The starting design was a 121-residue nanobody (VHH) that sat with all three CDR loops against a largely helical surface of its target, an HTH araC/xylS-type domain-containing protein from Roseobacteraceae.

Target sequence, which may be one domain of the protein: MHRRIDVAELAALAGLSESWLTRAFKQSLGTTPQRWLTQLRVEAAMGLMTDTPMGLAEIAAAVGFADQAHLTRAFRAAQGETPGAWRKARTRVIASNHGSLVQERP

Starting nanobody: QVQLQESGGGLEQPGGSLRLSCATSGVPLYAYIVGWYRQAPGKQRELVATFPSPGIAYYADFVEGRFTISRDNAKNTVYLQMNGLRPEDTAVYYCHAESLAEIPTGGGHYWGQGTQVTVSS

This is the structural model for those sequences.
């Protein structure tokens, strides 16, 4: 069950002042700790997609999404495309290097 | 389970510098909120610096611009560059990681063993 996380709770967990966190939410992520946490998880997923061979279901679990569908919905909302499409666009393709097939990750 | 190992502590003179390192293993560092805490004898553990997100660093007020937290996700390592050291910075410094996956449950806090920093008066 997903519980709403308030600013005071997140600040206590991360050791941050409540006033700093409130200012950061207003400036960067909108207004809620839950939206901010979701954005952190999307950013973590992007790093894992770029720097590891982990599959999308494994990534979703590692960063705290309920499943791959949850990651896909949150990622699309934040980035404008699915995680699979995003990853495919960033997978280096050395097509000029012998015509190798592009390796896709769902 | 992530495992954390600090290094780089030691004895310094006031005004000196130290670079602390925290090697992490297990799950890639991307999946954690990471930071540095310290604990002086007889005091409670207190936050020094943290990354609440990969692009945003937060520092306790007492740092006063003297310390810099950084991370190298490819090496799974977190750093604390400590400049302008003062005797009151004497403490055991701990690396801390909090799992993004476990934040709602409160059970995903991981700590290193600590590294001693001593600043002589």
């Amino acid at each position: 069950m997903h519980r709403r996380i308030d600013v005071a709770e997140l600040a206590a967990l991360a050791g941050l002042s409540e006033s700093w966190l409130t200012r950061a939410f207003k400036q960067s992520l909108g207004t809620t700790p839950q939206r901010w946490l979701t954005q952190l998880r999307v950013e973590a997923a992007m790093g894992l997609m770029t720097d590891t061979p982990m599959g999308l279901a494994e990534i979703a679990a590692a960063v705290g999404f309920a499943d791959q569908a949850h990651l896909t919905r949150a990622f699309r909302a934040a980035q404008g495309e699915t995680p699979g499409a995003w990853r495919k666009a960033r997978t280096r393709v050395i097509a000029s290097n012998h015509g190798s097939l592009v390796q896709e990750r769902p | 389970q992530v495992q954390l190992q600090e290094s780089g502590g030691g004895l310094e003179q006031p005004g000196g510098s130290l670079r602390l390192s925290c090697a992490t293993s297990g799950v890639p560092l991307y999946a954690y909120i990471v930071g540095w805490y310290r604990q002086a004898p007889g005091k409670q553990r207190e936050l020094v610096a943290t990354f609440p997100s990969p692009g945003i660093a937060y520092y306790a007020d007492f740092v006063e611009g003297r310390f810099t937290i950084s991370r190298d996700n490819a090496k799974n390592t977190v750093y604390l560059q400590m400049n302008g050291l003062r005797p009151e910075d004497t403490a055991v410094y701990y690396c801390h990681a909090e799992s993004l996956a476990e934040i709602p449950t409160g059970g995903g806090h991981y700590w290193g063993q600590g590294t001693q920093v001593t600043v002589s008066s």

Residues are numbered sequentially along each chain, without an antibody numbering scheme. In CDR1, P28 and Y30 lay on target L48, Y30 also met target G47 and hydrogen-bonded to D51, and I33 rested on target L40. In CDR2, T50 touched target L16, while P52 and Y58 leaned on target W20. In CDR3, L100 sat against target L40, R41 and V63, I103 met target L37, and H109 met target L13. All structures and outcomes here were computed, and no affinity was measured.

The first candidate carried Y58L, in CDR2, where the tyrosine lay against target W20. The prediction put it about level with the start. Leucine also rested on W20, which suggested that an aliphatic side chain could stand in for the ring in this pose. The edit was not carried forward.

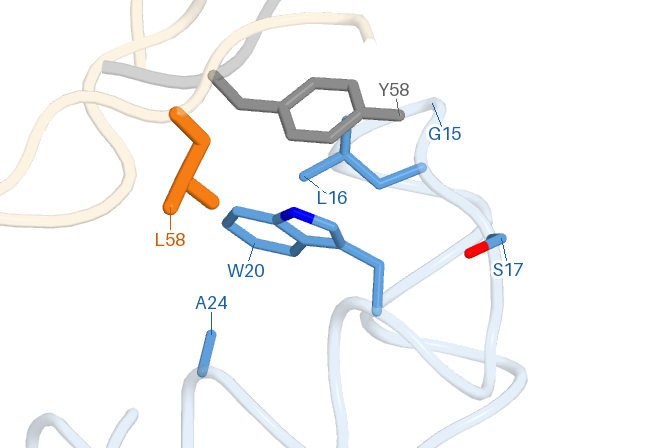
Y58L, with the old side chain in gray, the new one in orange, and target residues including L16, W20 and A24 in blue. Throughout, dashed lines are the polar contacts of just the one model drawn; some don't hold up in repeat predictions, and the text doesn't count them.

P54I and P104T came together. The proline at 54, in CDR2, only grazed target L40 and E43, and the one at 104, in CDR3, grazed target R41. There was no clear predicted gain or loss. The pose shifted, with I54 settling against target E43 and T104 just reaching target L37. The closer contact at 54 brought no net benefit in this pairing, and the start remained the best design so far.

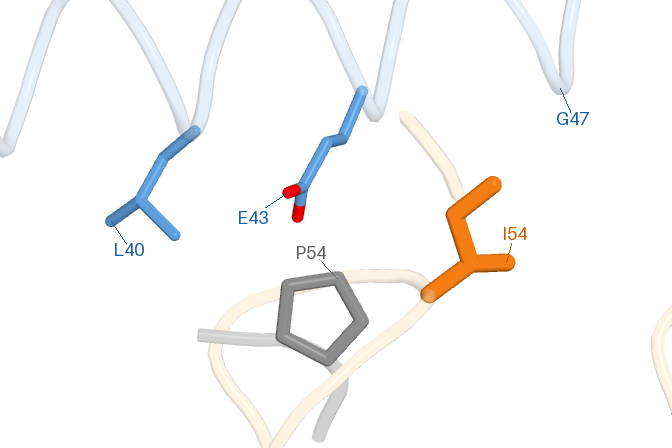
P54I beside target L40, E43 and G47.

The next candidate made the single edit P104L, replacing the CDR3 proline at the edge of target R41. It came out ahead in the prediction. The nanobody moved on the target, and leucine lay against target I5 and L37. A longer nonpolar side chain probably reached a hydrophobic patch that proline and threonine could not cover. P104L was carried forward.

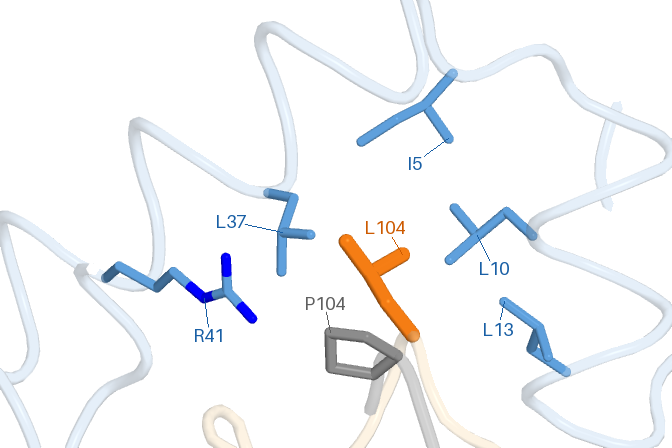
P104L among target I5, L10, L13, L37 and R41, with the old binder laid onto the new pose.

I33P was combined with S53A. In CDR1, I33 now rested on target W36 and L40, while S53 in CDR2 lightly brushed target L29, W36, L40 and E43. The predicted loss was large. The candidate could not be placed on the target with confidence, so its contacts were unknown. Proline may have removed useful packing and distorted the backbone, since it cannot donate a backbone hydrogen bond, but neither edit was tested alone.

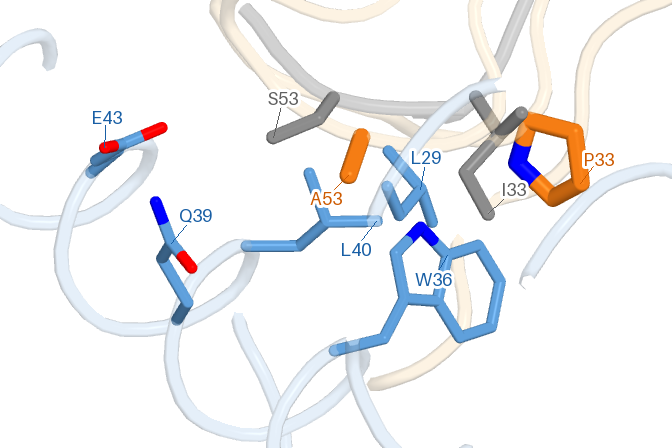
I33P and S53A near target L29, W36, L40 and E43, with the variant laid onto the earlier design's pose.

L100T changed the CDR3 leucine that lay across target L40, R41 and V63 and hydrogen-bonded to R41 through its backbone. This candidate was inferior by the score. Threonine kept that bond and the L40 contact and added a hydrogen bond to the backbone of V63, which binder A101 now also touched. Position 100 no longer packed against R41 or V63, however, and the new polar contact apparently did not repay the lost nonpolar surface.

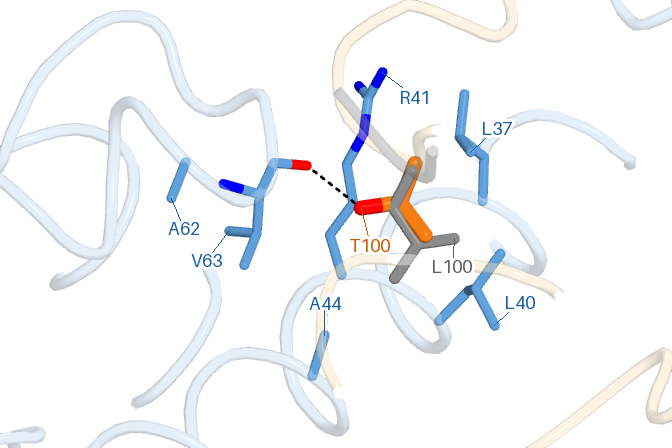
L100T with target L40, R41, A44 and V63.

Y58R put a charged, flexible side chain in place of the CDR2 tyrosine, which by then covered target W20 and A24. It came out behind in the prediction. Arginine stayed on W20 but lost A24. A flat ring probably suited this nonpolar pair better than a side chain whose tip favors water.

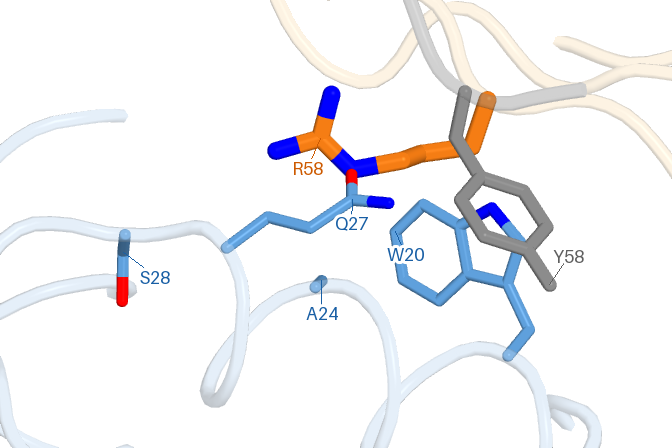
Y58R facing target W20, A24, Q27 and S28.

A101M lengthened a CDR3 residue in glancing contact with target R41 and the stretch from A61 to G64. The candidate fell far behind the best design so far in the prediction. Methionine made only the same faint contacts, and the pose shifted. There may have been too little room at this helix end for a long side chain, forcing the nanobody to move.

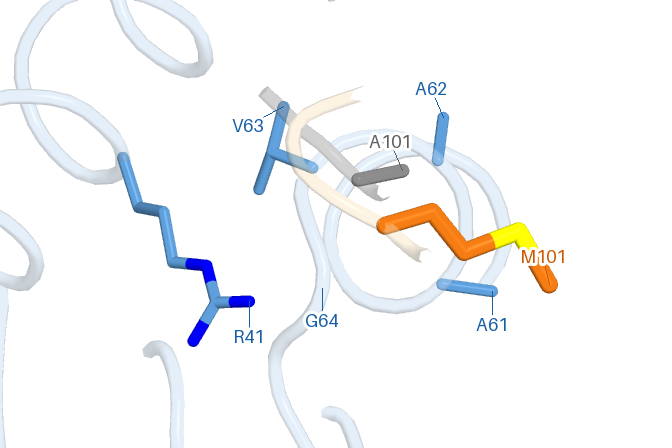
A101M next to target R41 and A61 through G64.

Another candidate paired Y30L in CDR1 with S53G in CDR2. Y30 lay over target G47, L48 and D51 and hydrogen-bonded to D51, whereas S53 only skimmed target L29, W36, L40 and E43. The result was a predicted loss. Leucine retained G47 and L48 but gave up D51, glycine barely reached target L40, and binder I103 picked up target A14. Losing the tyrosine's hydrogen bond was a plausible cause, although glycine could also have loosened CDR2.

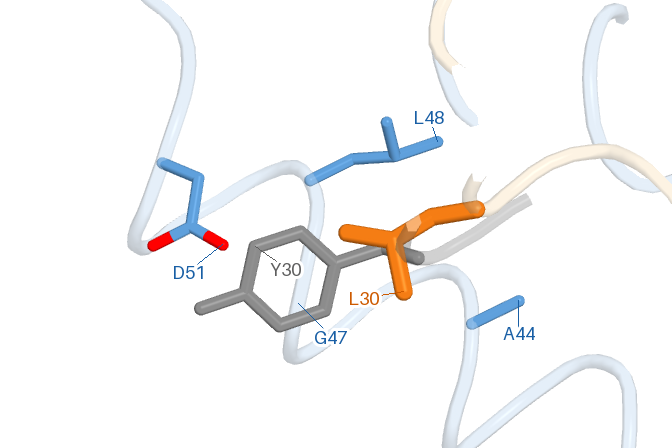
Y30L against target A44, G47, L48 and D51.

T105I exchanged a small polar residue in CDR3, just within reach of target L13, for a nonpolar one. By the score, it was inferior. Isoleucine found no consistent partner on the target. So faint a contact explained little, but the threonine hydroxyl may have helped shape the loop or suited an exposed position.

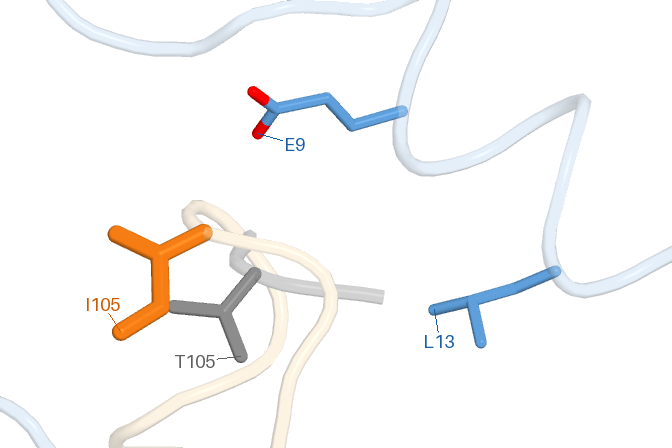
T105I near target E9 and L13.

A101V placed a short, branched side chain where the CDR3 alanine brushed target R41 and A61 through G64. A large predicted loss followed, even though valine pressed against target A62, V63 and G64. Taken with A101M, this suggested a tight spot where extra bulk crowded the interface or strained the loop. Closer contact did not necessarily mean a better fit.

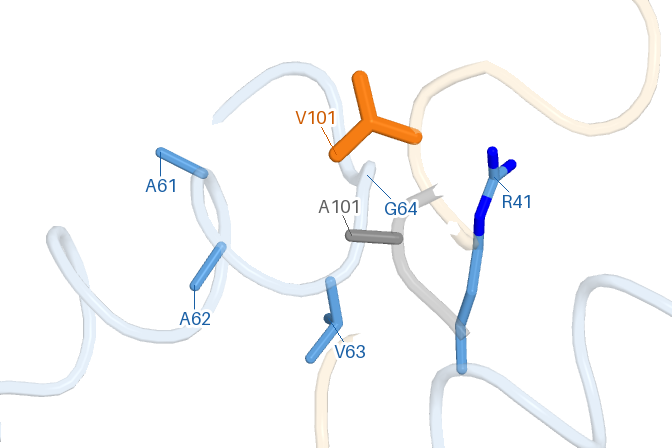
A101V with target R41, A62, V63 and G64.

I56Y and T105W introduced aromatic rings into two loops. I56 in CDR2 rested on target S28 and L29, and T105 in CDR3 grazed target L13. The pair came out behind in the prediction. Tyrosine held no stable target contact, and tryptophan still only grazed L13. Neither ring seemed to find a surface to cover, though their separate effects could not be told apart.

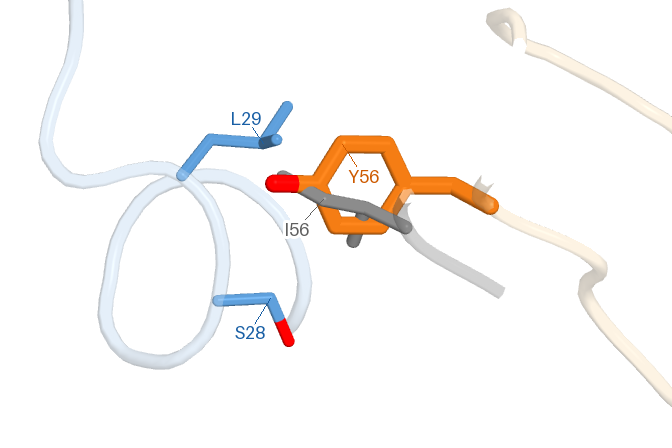
I56Y beside target S28 and L29.

P52F and E98V were then made on the best design so far, which still carried only P104L. P52 in CDR2 lay against target W36 and made a backbone hydrogen bond to it, while E98 in CDR3 lightly touched target L13 and A14. This candidate was superior by the score. Phenylalanine preserved both interactions with W36 and extended to target W20 and L21, whereas valine had no lasting target contact. The ring may have filled a hydrophobic space between the tryptophans, but removing the charge at 98 could also have helped. Both edits were carried forward.

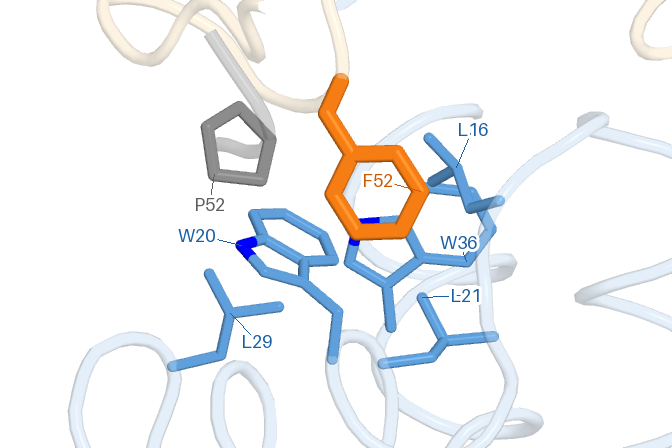
P52F among target L16, W20, L21, L29 and W36.

I56T made a CDR2 position smaller and more polar. In the updated design, the isoleucine no longer had a regular partner on the target. The edit brought a predicted gain. Threonine had no such partner either, but contacts changed elsewhere: binder Y58 reached target R23, binder G106 formed a backbone-to-backbone hydrogen bond with target L13, and binder H109 bonded to the backbone of target A14. Meanwhile, F52 left target L21 and L104 left target I5. The benefit was probably indirect, perhaps from a small reseating of the loops. I56T was kept.

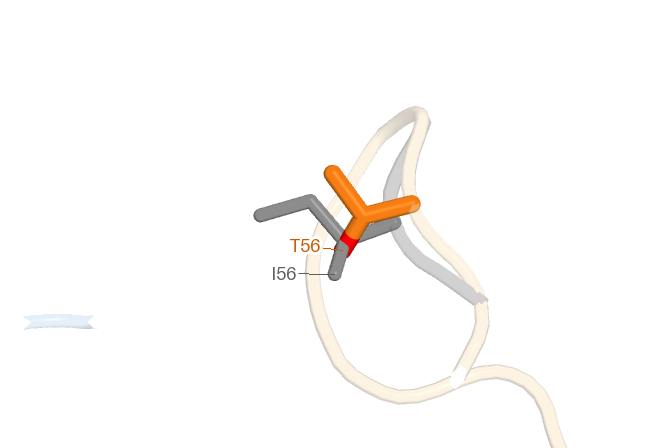
I56T, with the old binder laid onto the new pose and no target residue close enough to be drawn.

Y30W was tried together with Y58L. Y30 spanned target A44, G47, L48 and D51, with its hydrogen bond to D51, and Y58 now covered target W20, R23 and A24 and hydrogen-bonded to R23. The prediction placed this candidate behind. Tryptophan retained A44, G47, L48 and the D51 bond, but leucine held only W20. Binder H109 gained packing against target A14, while G106 lost its bond to target L13. Y58L had been neutral at the start, but the tyrosine now had more interactions to lose. That may have explained the result, though Y30W could have contributed.

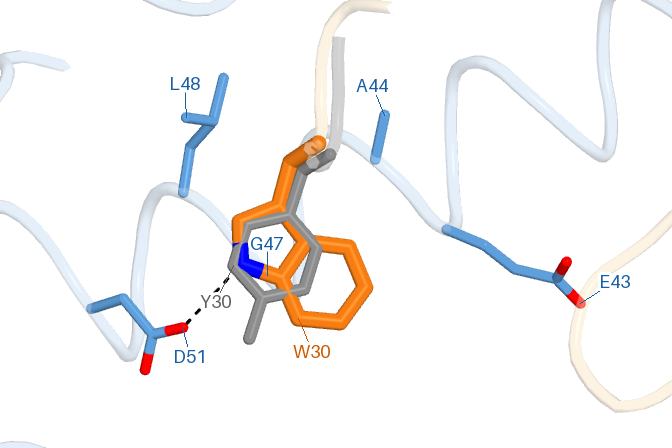
Y30W over target A44, G47, L48 and D51.

Y30H put a smaller, more polar ring in place of the CDR1 tyrosine on target A44, G47, L48 and D51. It proved inferior by the score. Histidine kept the D51 hydrogen bond but did not reach A44. Elsewhere, binder I33 lost target W36, and binder L47 and T50 lost target W20, while binder P28, F52 and L104 gained target T52, L16 and I5, respectively. The hydrogen bond alone seemed insufficient, and tyrosine's reach along the helix probably mattered too.

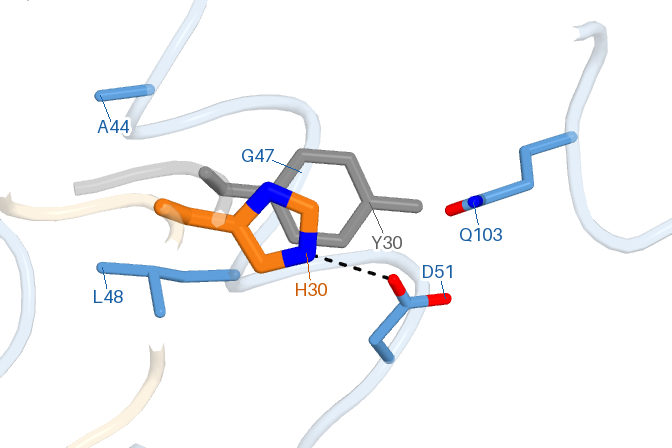
Y30H with target A44, G47, L48 and D51.

T105A trimmed the CDR3 threonine at the fringe of target L13. The outcome was a predicted loss. Alanine made no persistent target contact, the neighboring G106 lost its backbone bond to target L13, and binder Y58 slipped off target A24. Every replacement tried at 105 had removed the hydroxyl, consistent with a role for threonine in supporting the loop's shape.

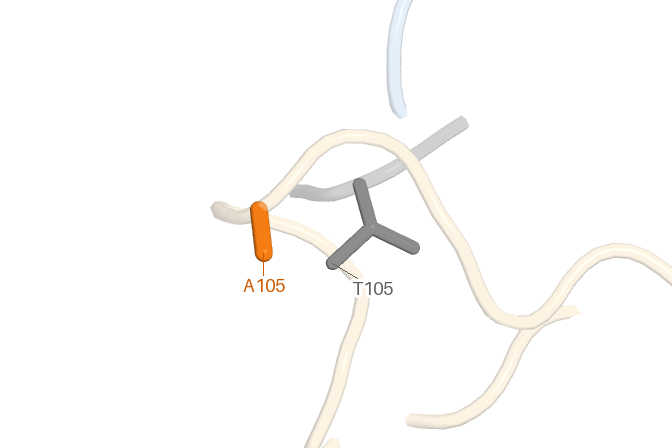
T105A, with no target residue near enough to be shown.

I103F enlarged the CDR3 residue that lay against target A14 and L37. The candidate came out far behind in the prediction. Phenylalanine kept both partners and added target L10 and W36. Binder F52 and L104 regained target L21 and I5, and framework Y37 bonded to the backbone of target G15. However, the hydrogen bonds from binder G106 and H109 to the backbone of target L13 and A14 disappeared. The ring probably displaced CDR3, at a cost that the added contacts did not cover.

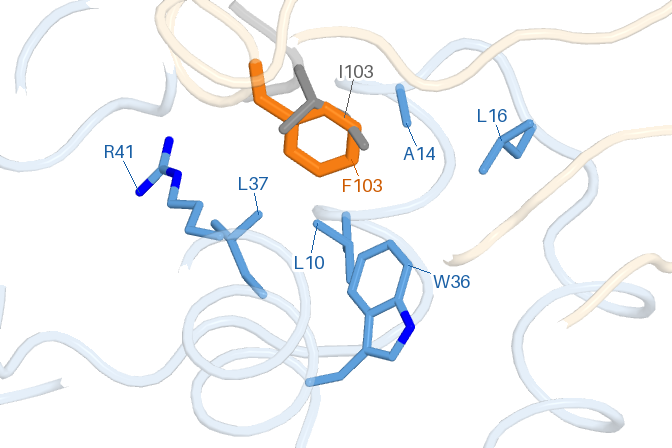
I103F among target L10, A14, W36 and L37.

The best design overall carried P52F, I56T, E98V and P104L. It was far superior to the start by the score, and its interface was predicted with confidence.

Final nanobody: QVQLQESGGGLEQPGGSLRLSCATSGVPLYAYIVGWYRQAPGKQRELVATFFSPGTAYYADFVEGRFTISRDNAKNTVYLQMNGLRPEDTAVYYCHAVSLAEILTGGGHYWGQGTQVTVSS

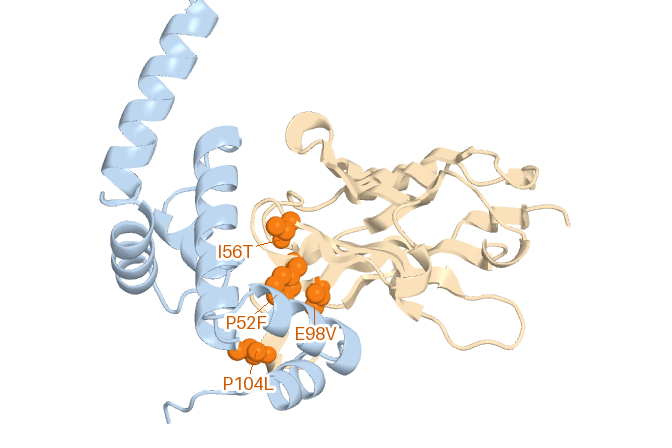
The whole final complex, with the target in pale blue, the binder in pale orange and the side chains that differ from the start as orange spheres.

Against this target, the predictions favored well-fitted hydrophobic contacts supported by hydrogen bonds. In CDR1, they favored tyrosine at 30, covering the target helix from A44 to D51 and bonding to D51, with P28 on target L48 and I33 on target W36 and L40. In CDR2, the preferred design used aromatic rings, with F52 against target W20, A24, F25 and W36, and Y58 against target W20, R23 and A24. Binder T50 and framework L47 also flanked W20, and P54 met target E43. F52 was never tested apart from V98, and threonine was preferred to isoleucine at 56 once that position lay off the interface.

In CDR3, the predictions favored aliphatic side chains, with L100 on target L40 and R41 and both I103 and L104 on target L37. They also favored alanine at 101, threonine at 105, and a loop shape that let G106 and H109 bond to the target backbone at L13 and A14. They argued against extra bulk at 101, a ring at 103, a small polar residue at 100, arginine at 58, histidine at 30 and, less certainly because it came in a pair, proline at 33.